# Editing a nanobody against 4a-hydroxytetrahydrobiopterin dehydratase

Our target was 4a-hydroxytetrahydrobiopterin dehydratase from Pseudomonadota.

Target sequence: MADLPPEGWQLQQKPLMLTRRFNFPGYAQTRKFLDDLAVLSERDGCYPDLNFGKTHVSVTIAAAGAELSAAESDFAAAANQLAGKIE

Starting nanobody, numbered sequentially along the chain: QVQLQESGGGLVQAGGSLRLSCATSTHISSFKFMAWFRQAPGKEREFVAVLNTAEDVGDYANSVKNRFTISRDNAKNTVYLQMNSLKPEDTAVYYCAAGNNLLRLTRRGKADNWGQGTQVTVSS

Backbone model:
């Protein structure tokens, strides 16, 4: 039985990763989220695979080892908090 | 080895425009992101603009927002930086870069590939 991912995140096997797409009303909010993720990434030393458009950011956190670490799950949860503060 | 070659730099008066080109030796879609950086004398290299090659969407440093536009021509394997309303503060060597991790590229200056740079000089 696999651990539950943070709310809104999808847990993929092969390869092992957490994924989530965040949607925003416009570019200003999308850019604010990217800036906030940059601060989080600098703090935690975690640099997820990011893809972005004018109104969305897709975040992929790949496991560094055989299992997702607490740090990887914590990054996903922190990203949720950042997105929640935007609008 | 992927090669990036900048061109289009030069001397321009304040308020003028230039378009820089970055020719790549491979298809642009081979990279998730293409970016421009610049380095003024005595300063660290700084981020200018990034293009998401899949979405054809750009993002910019605050200092150049609304003046600079990043774009591409896939048929020519070329990325452009259109620079309008140039200021003396824009004087720098401009570098093309390519990478696959957005934040490592834009916030840490960690690119998979770098060009050799092209000089832009803006006179008052």
């Amino acid at each position: 039985m696999a651990d539950l991912p943070p709310e809104g995140w999808q847990l993929q096997q092969k390869p092992l990763m957490l994924t989530r797409r965040f949607n925003f009303p416009g570019y200003a909010q999308t850019r604010k989220f990217l800036d906030d993720l940059a601060v989080l990434s600098e703090r935690d030393g975690c640099y997820p695979d990011l893809n972005f458009g004018k109104t969305h950011v897709s975040v992929t956190i790949a496991a560094a080892g055989a299992e997702l670490s607490a740090a990887e799950s914590d990054f996903a949860a922190a990203a949720n908090q950042l997105a929640g503060k935007i609008e | 080895q992927v090669q990036l070659q900048e061109s289009g730099g030069g001397l321009v008066q304040a308020g003028g425009s230039l378009r820089l080109s970055c020719a790549t030796s491979t298809h642009i879609s081979s990279f998730k992101f293409m970016a421009w950086f610049r380095q003024a004398p005595g300063k660290e290299r700084e981020f200018v603009a990034v293009l998401n090659t899949a979405e054809d969407v750009g993002d910019y440093a605050n200092s150049v927002k609304n003046r600079f536009t990043i774009s591409r021509d896939n048929a020519k394997n070329t990325v452009y930086l259109q620079m309008n309303s140039l200021k003396p503060e824009d004087t720098a060597v401009y570098y093309c870069a390519a990478g696959n991790n957005l934040l490592r590229l834009t916030r840490r200056g960690k690119a998979d590939n770098w060009g050799q740079g092209t000089q832009v000089t803006v006179s008052s």

Every structure and change in binding you will meet here was computed, not measured.

## Trial 1: R104L

We tried R104L, and binding rose, per the model. In the nanobody's CDR3, arginine and leucine both lay against target Y47, but leucine probably suited the aromatic ring without bringing a charge along. The binder's R107 also gained a salt bridge to target E42. This variant became the parent sequence, our best so far.

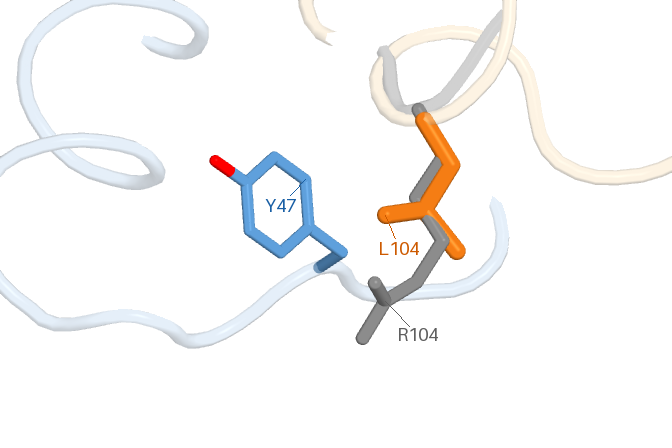
R104L beside target Y47, with the old side chain gray, the new one orange and target residues blue. The close-ups each come from a single predicted structure, whose polar contacts are dashed; the description keeps to bonds found in a majority of the models.

## Trial 2: N52S+K110E

The N52S+K110E variant should bind far less tightly than the parent sequence. In CDR2, N52 had touched target F52 and hydrogen-bonded to its backbone, while K110 in CDR3 had no lasting contact. The model could not place the variant reliably, so we couldn't blame either edit.

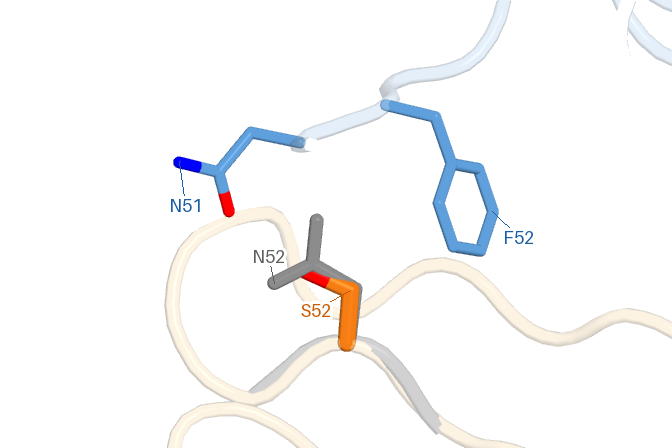
N52S overlaid on the parent pose, near target N51 and F52.

## Trial 3: N52Y+V57K

N52Y+V57K showed sharply reduced predicted binding, again without a reliable pose. V57, also in CDR2, had rested against target F52, G53 and K54. Tyrosine may have crowded the backbone that N52 bonded to, or the new lysine may have repelled target K54.

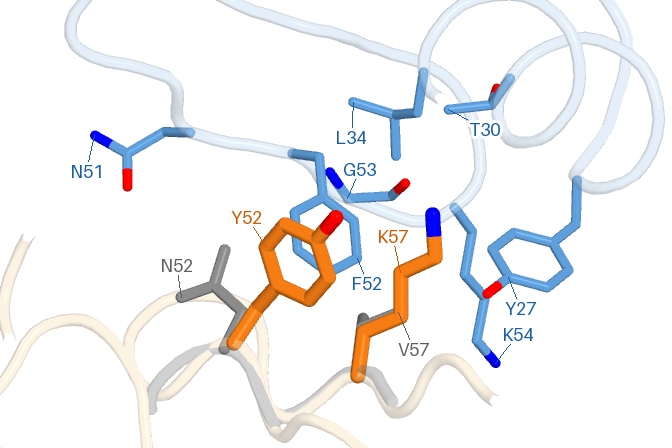
N52Y+V57K overlaid on the parent pose, near target Y27, N51, F52, G53 and K54.

## Trial 4: N52D

Against the parent sequence, N52D was predicted to lose heavily, and its placement was uncertain. Aspartate has nearly asparagine's shape, but it is charged and its side chain cannot donate a hydrogen bond. That plausibly made it a poor partner for the backbone of target F52.

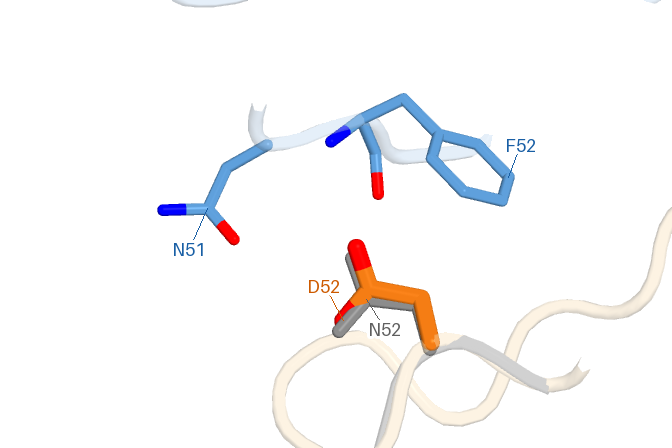
N52D overlaid on the parent pose, beside target N51 and F52.

## Trial 5: K32L+L102Y

With K32L+L102Y, modelled binding went up. Position 32 in CDR1 gave up its salt bridge to target D49, which now hydrogen-bonded to the binder's N101. In CDR3, Y102 kept leucine's contacts with target L50 and F52 and added a hydrogen bond to target R31. An aromatic ring may have filled that greasy patch better, though the edits weren't tested apart. We carried both forward.

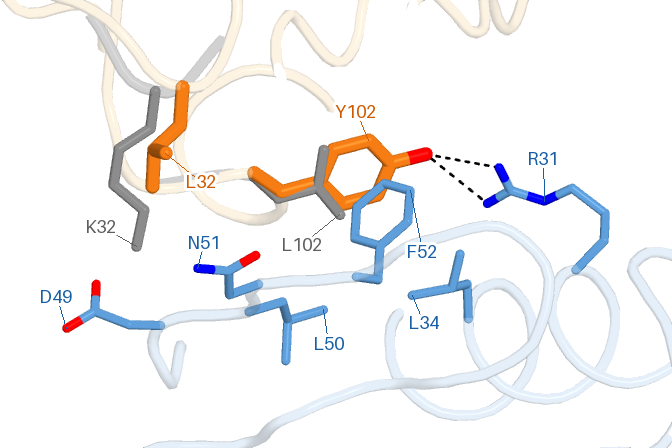
K32L+L102Y among target R31, D49, L50 and F52.

## Trial 6: A54E+Y102L

A54E+Y102L was expected to bind much more weakly than the parent sequence. In CDR2, E54 reached target N51 with a hydrogen bond, where alanine had made no steady contact. L102 still touched target L50 and F52 but could not bond to R31. The pose shifted, and the binder's N101 let go of target D49, perhaps because the smaller leucine seated CDR3 differently.

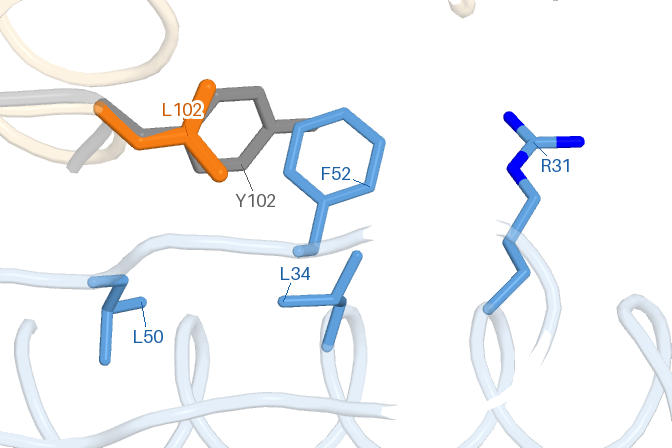
Y102L near target R31, L34, L50 and F52.

## Trial 7: Y102F+L103F

Y102F+L103F showed a large fall in computed binding. Without the hydroxyl, F102 lost the bond to target R31. Next door in CDR3, F103 picked up target L37 and S41 but left P48, and the bond from binder N101 to target D49 disappeared. The missing hydroxyl or the extra bulk could have been responsible.

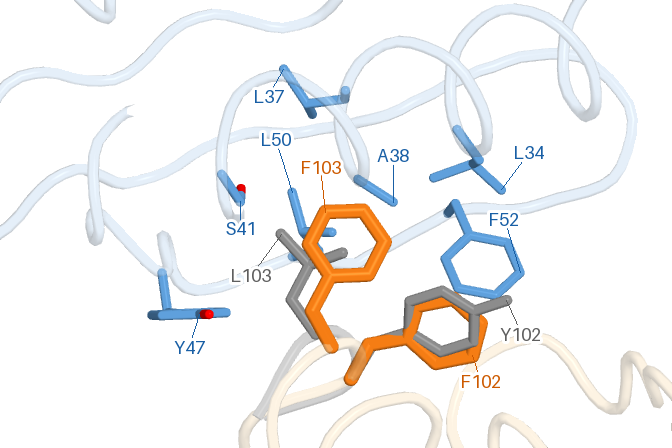
Y102F+L103F among target L37, A38, S41, Y47, L50 and F52.

## Trial 8: N52S+A54E

Against the parent sequence, N52S+A54E likely won on binding, by the model's estimate. S52 preserved asparagine's hold on target F52, and both S52 and E54 added hydrogen bonds to target N51. The binder's E55 settled against target F52 and H56, although Y102 lost its bond to target R31.

Notice that each edit had already appeared in a losing pair. Their earlier partners may have done the damage, or these edits may need this particular setting. Both joined the parent sequence.

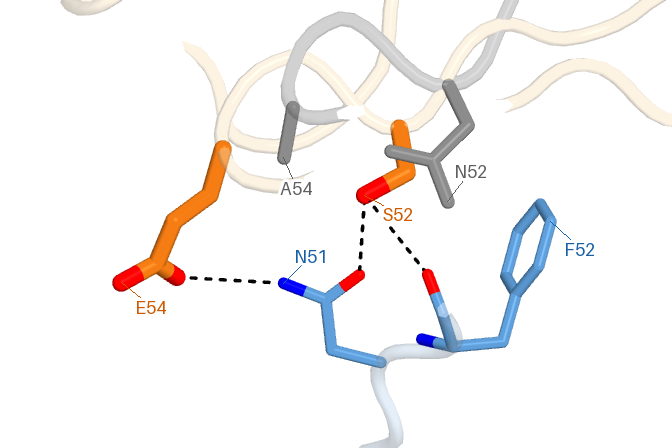
N52S+A54E beside target N51 and F52.

## Trial 9: V57Q

We tried V57Q, and predicted binding held about steady. Glutamine touched the same target residues as valine: Y27, F52, G53 and K54. This spot apparently tolerated a longer, polar side chain. New polar contacts elsewhere brought no clear benefit, so valine stayed.

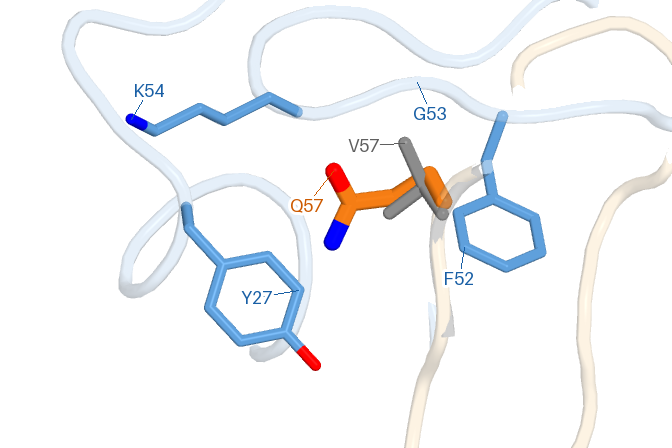
V57Q against target Y27, F52, G53 and K54.

## Trial 10: L103K+L104I

The L103K+L104I variant should bind far more weakly than the parent sequence; the model found no convincing placement. L103 had nestled among target A38, S41, Y47, P48 and L50, with L104 against Y47. Burying a charge in that largely nonpolar pocket was the likelier problem, though isoleucine's branching could have contributed.

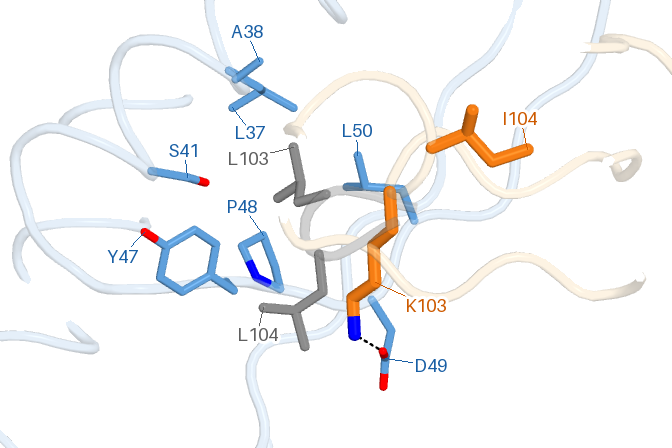
L103K+L104I near target A38, S41, Y47, P48 and L50.

## Trial 11: F33Y

F33Y showed greatly reduced binding in the model. In CDR1, F33 had leaned on target N51 and F52. Tyrosine kept F52 and hydrogen-bonded to the backbone of target L50, but the binder's S52 lost its bonds to target N51 and F52. So an added hydroxyl seems to have bought a new bond by disturbing more useful ones.

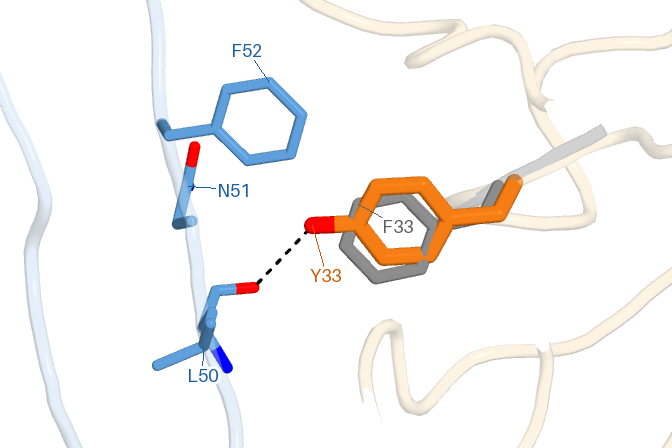
F33Y beside target L50, N51 and F52.

## Trial 12: R108V

Against the parent sequence, R108V was predicted to lose. In CDR3, arginine had both lain against target Y47 and hydrogen-bonded to it, and valine kept only the touch. The binder's S52 also lost its bond to the backbone of target F52. Arginine's reach and polar tip probably helped steady the interface.

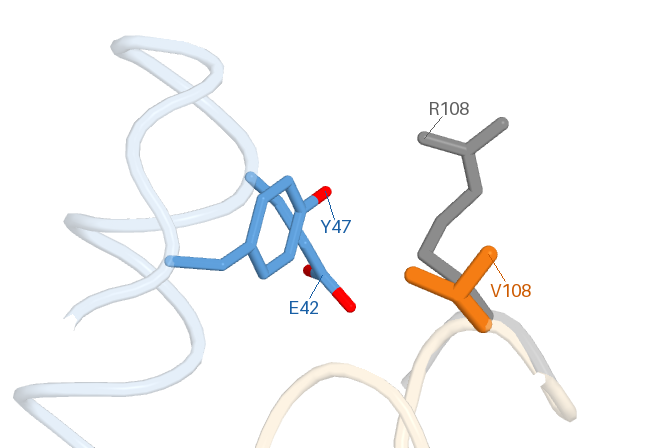
R108V near target E42 and Y47.

## Trial 13: R107Y

With R107Y, computed binding dropped steeply. This CDR3 arginine had spanned A38 and E42 on a target helix, whereas tyrosine reached only A38. A flexible, positive side chain presumably suited that acidic surface better. The binder's R108 formed a salt bridge with target E42, but that evidently didn't compensate.

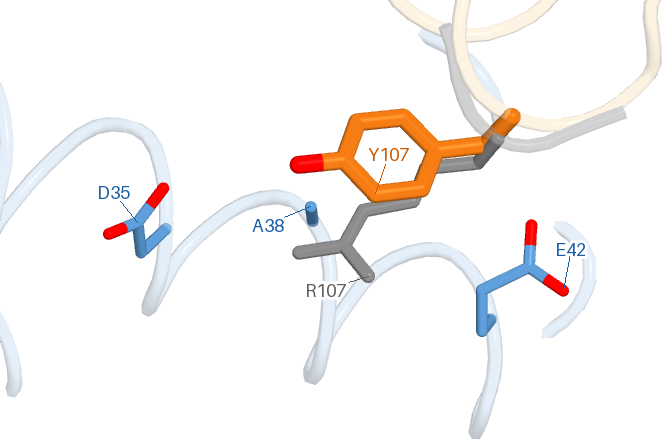
R107Y near target D35, A38 and E42.

## Trial 14: S52G+L103V

S52G+L103V was expected to bind much less tightly than the parent sequence. Glycine gave up serine's contacts with target N51 and F52. Valine still touched target A38 and Y47 but fell short of S41, P48 and L50. Both edits trimmed side chains that had gripped the target, so either could explain the loss.

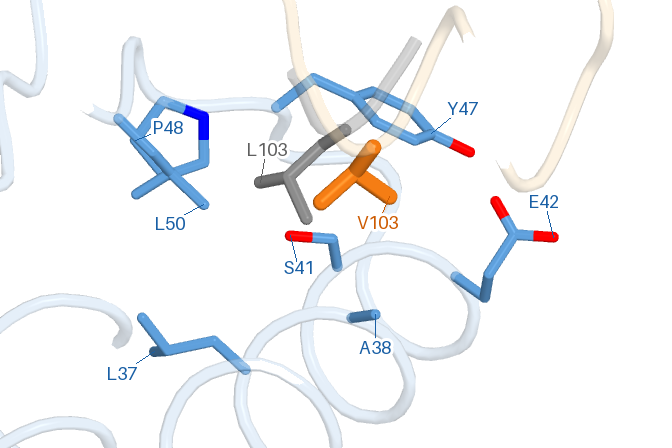
L103V among target A38, S41, Y47, P48 and L50.

## Trial 15: L32W+L104F

L32W+L104F showed much poorer predicted binding. L32 had only grazed target N51, and tryptophan found no stable partner. F104 lay against target Y47, just as leucine had. The binder's F33, V57 and D59 each lost contact with part of the target, but the contacts didn't reveal which edit was responsible.

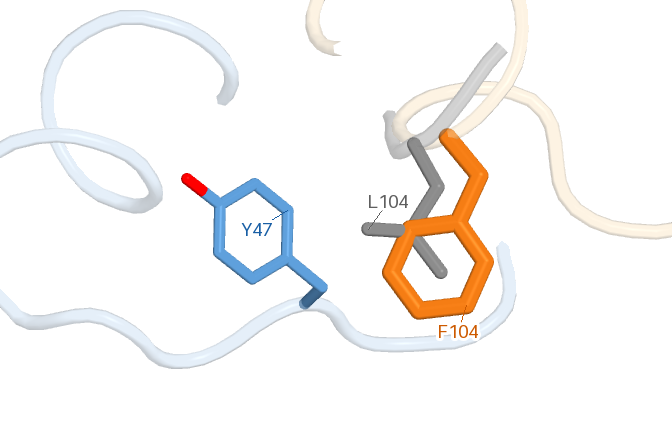
L104F beside target Y47.

## Trial 16: L104S

Against the parent sequence, L104S likely lost by a wide margin, per the model. Serine hardly reached the ring of target Y47 that leucine had covered. Taken with the first trial, this suggested that the position needed enough nonpolar surface to cover that ring.

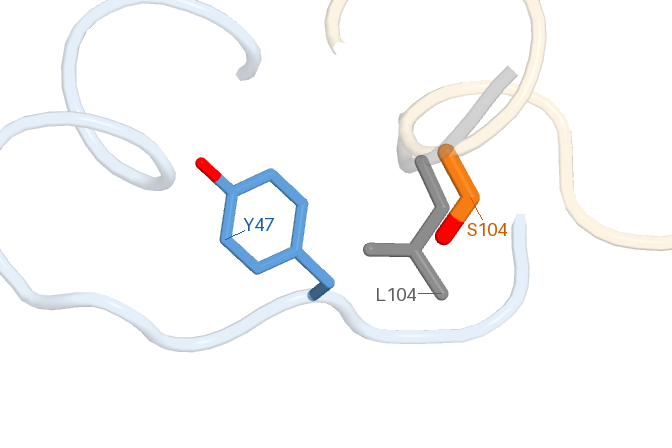
L104S beside target Y47.

## Trial 17: F33L+D59Y

We tried F33L+D59Y, and modelled binding fell sharply, with no dependable pose. The edits removed the ring that met target N51 and F52, along with the salt bridge from D59, in CDR2, to target R31. Either loss might have been enough.

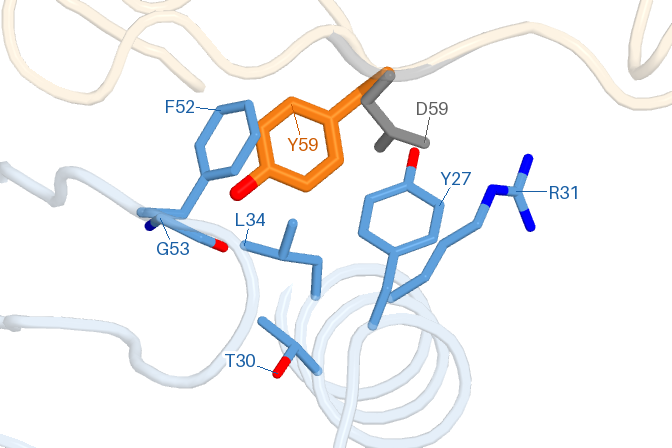
D59Y overlaid on the parent pose, near target Y27, R31 and F52.

## Trial 18: L103Q+R108W

The L103Q+R108W variant should bind far less tightly than the parent sequence, and its position was unresolved. Glutamine brought a polar group to the nonpolar pocket by target L50, while tryptophan replaced the arginine bonded to target Y47. Both were plausible liabilities.

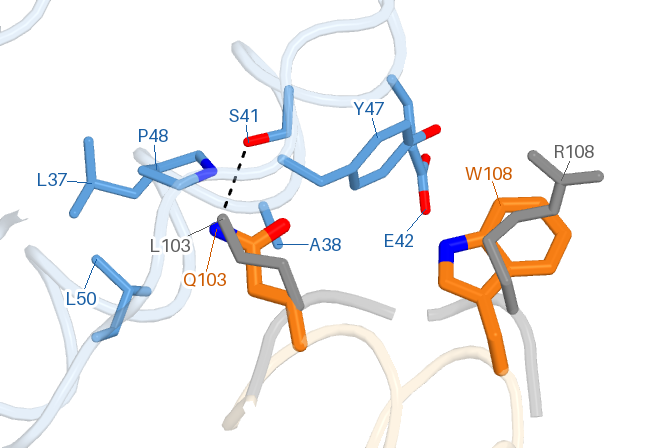
L103Q+R108W near target A38, E42, Y47, P48 and L50.

## Trial 19: N101G

N101G showed a severe drop in predicted binding and could not be placed with confidence. In CDR3, N101 had hydrogen-bonded to target D49 and the backbone of target Y47. Glycine has no side chain to do that, and it may also have loosened the loop.

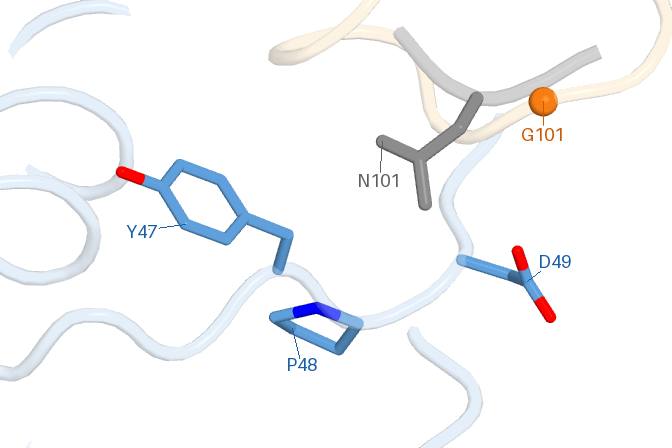
N101G overlaid on the parent pose, near target Y47, P48 and D49.

## What this target wants

The best design came from trial 8 and carried K32L+N52S+A54E+L102Y+R104L. It was predicted to bind far better than the starting nanobody, with a confidently modelled interface.

Final sequence: QVQLQESGGGLVQAGGSLRLSCATSTHISSFLFMAWFRQAPGKEREFVAVLSTEEDVGDYANSVKNRFTISRDNAKNTVYLQMNSLKPEDTAVYYCAAGNNYLLLTRRGKADNWGQGTQVTVSS

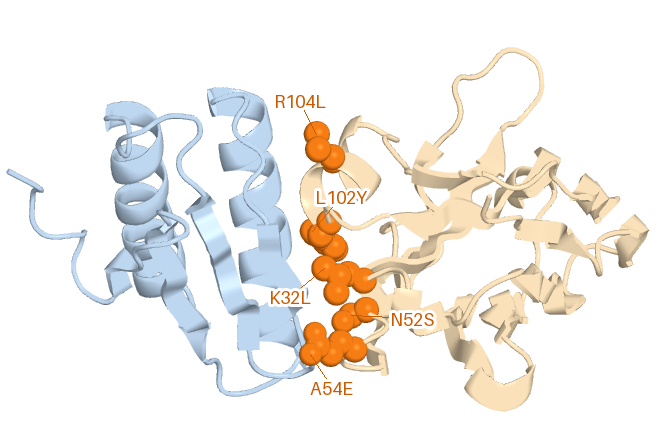
The final complex, with the target pale blue, the binder pale orange and side chains that differ from the start as orange spheres.

So what should you take away? The predictions favored a nonpolar center in the binder's CDR3: tyrosine at 102 against target L34, L50 and F52, leucine at 103 in the pocket between target A38 and L50, and leucine at 104 over target Y47. Around that center, they favored N101 bonding to target Y47 and D49, and long, positive arginines at 107 and 108 facing target E42 and Y47.

Along the target strand bearing N51 and F52, the model preferred phenylalanine at binder position 33 and a small hydrogen-bond donor at 52, best as serine paired with E54. The binder's D59 supplied a salt bridge to target R31, though it was never edited alone. Position 57 accepted valine or glutamine.

The predictions argued against a hydroxyl on the ring at 33, aspartate at 52, glycine at 101, serine at 104, and replacing the arginines at 107 and 108. Every variant that changed L103 also fared badly, though always with a second edit. And an extra hydrogen bond did not guarantee better predicted binding when it came at the cost of contacts already in place.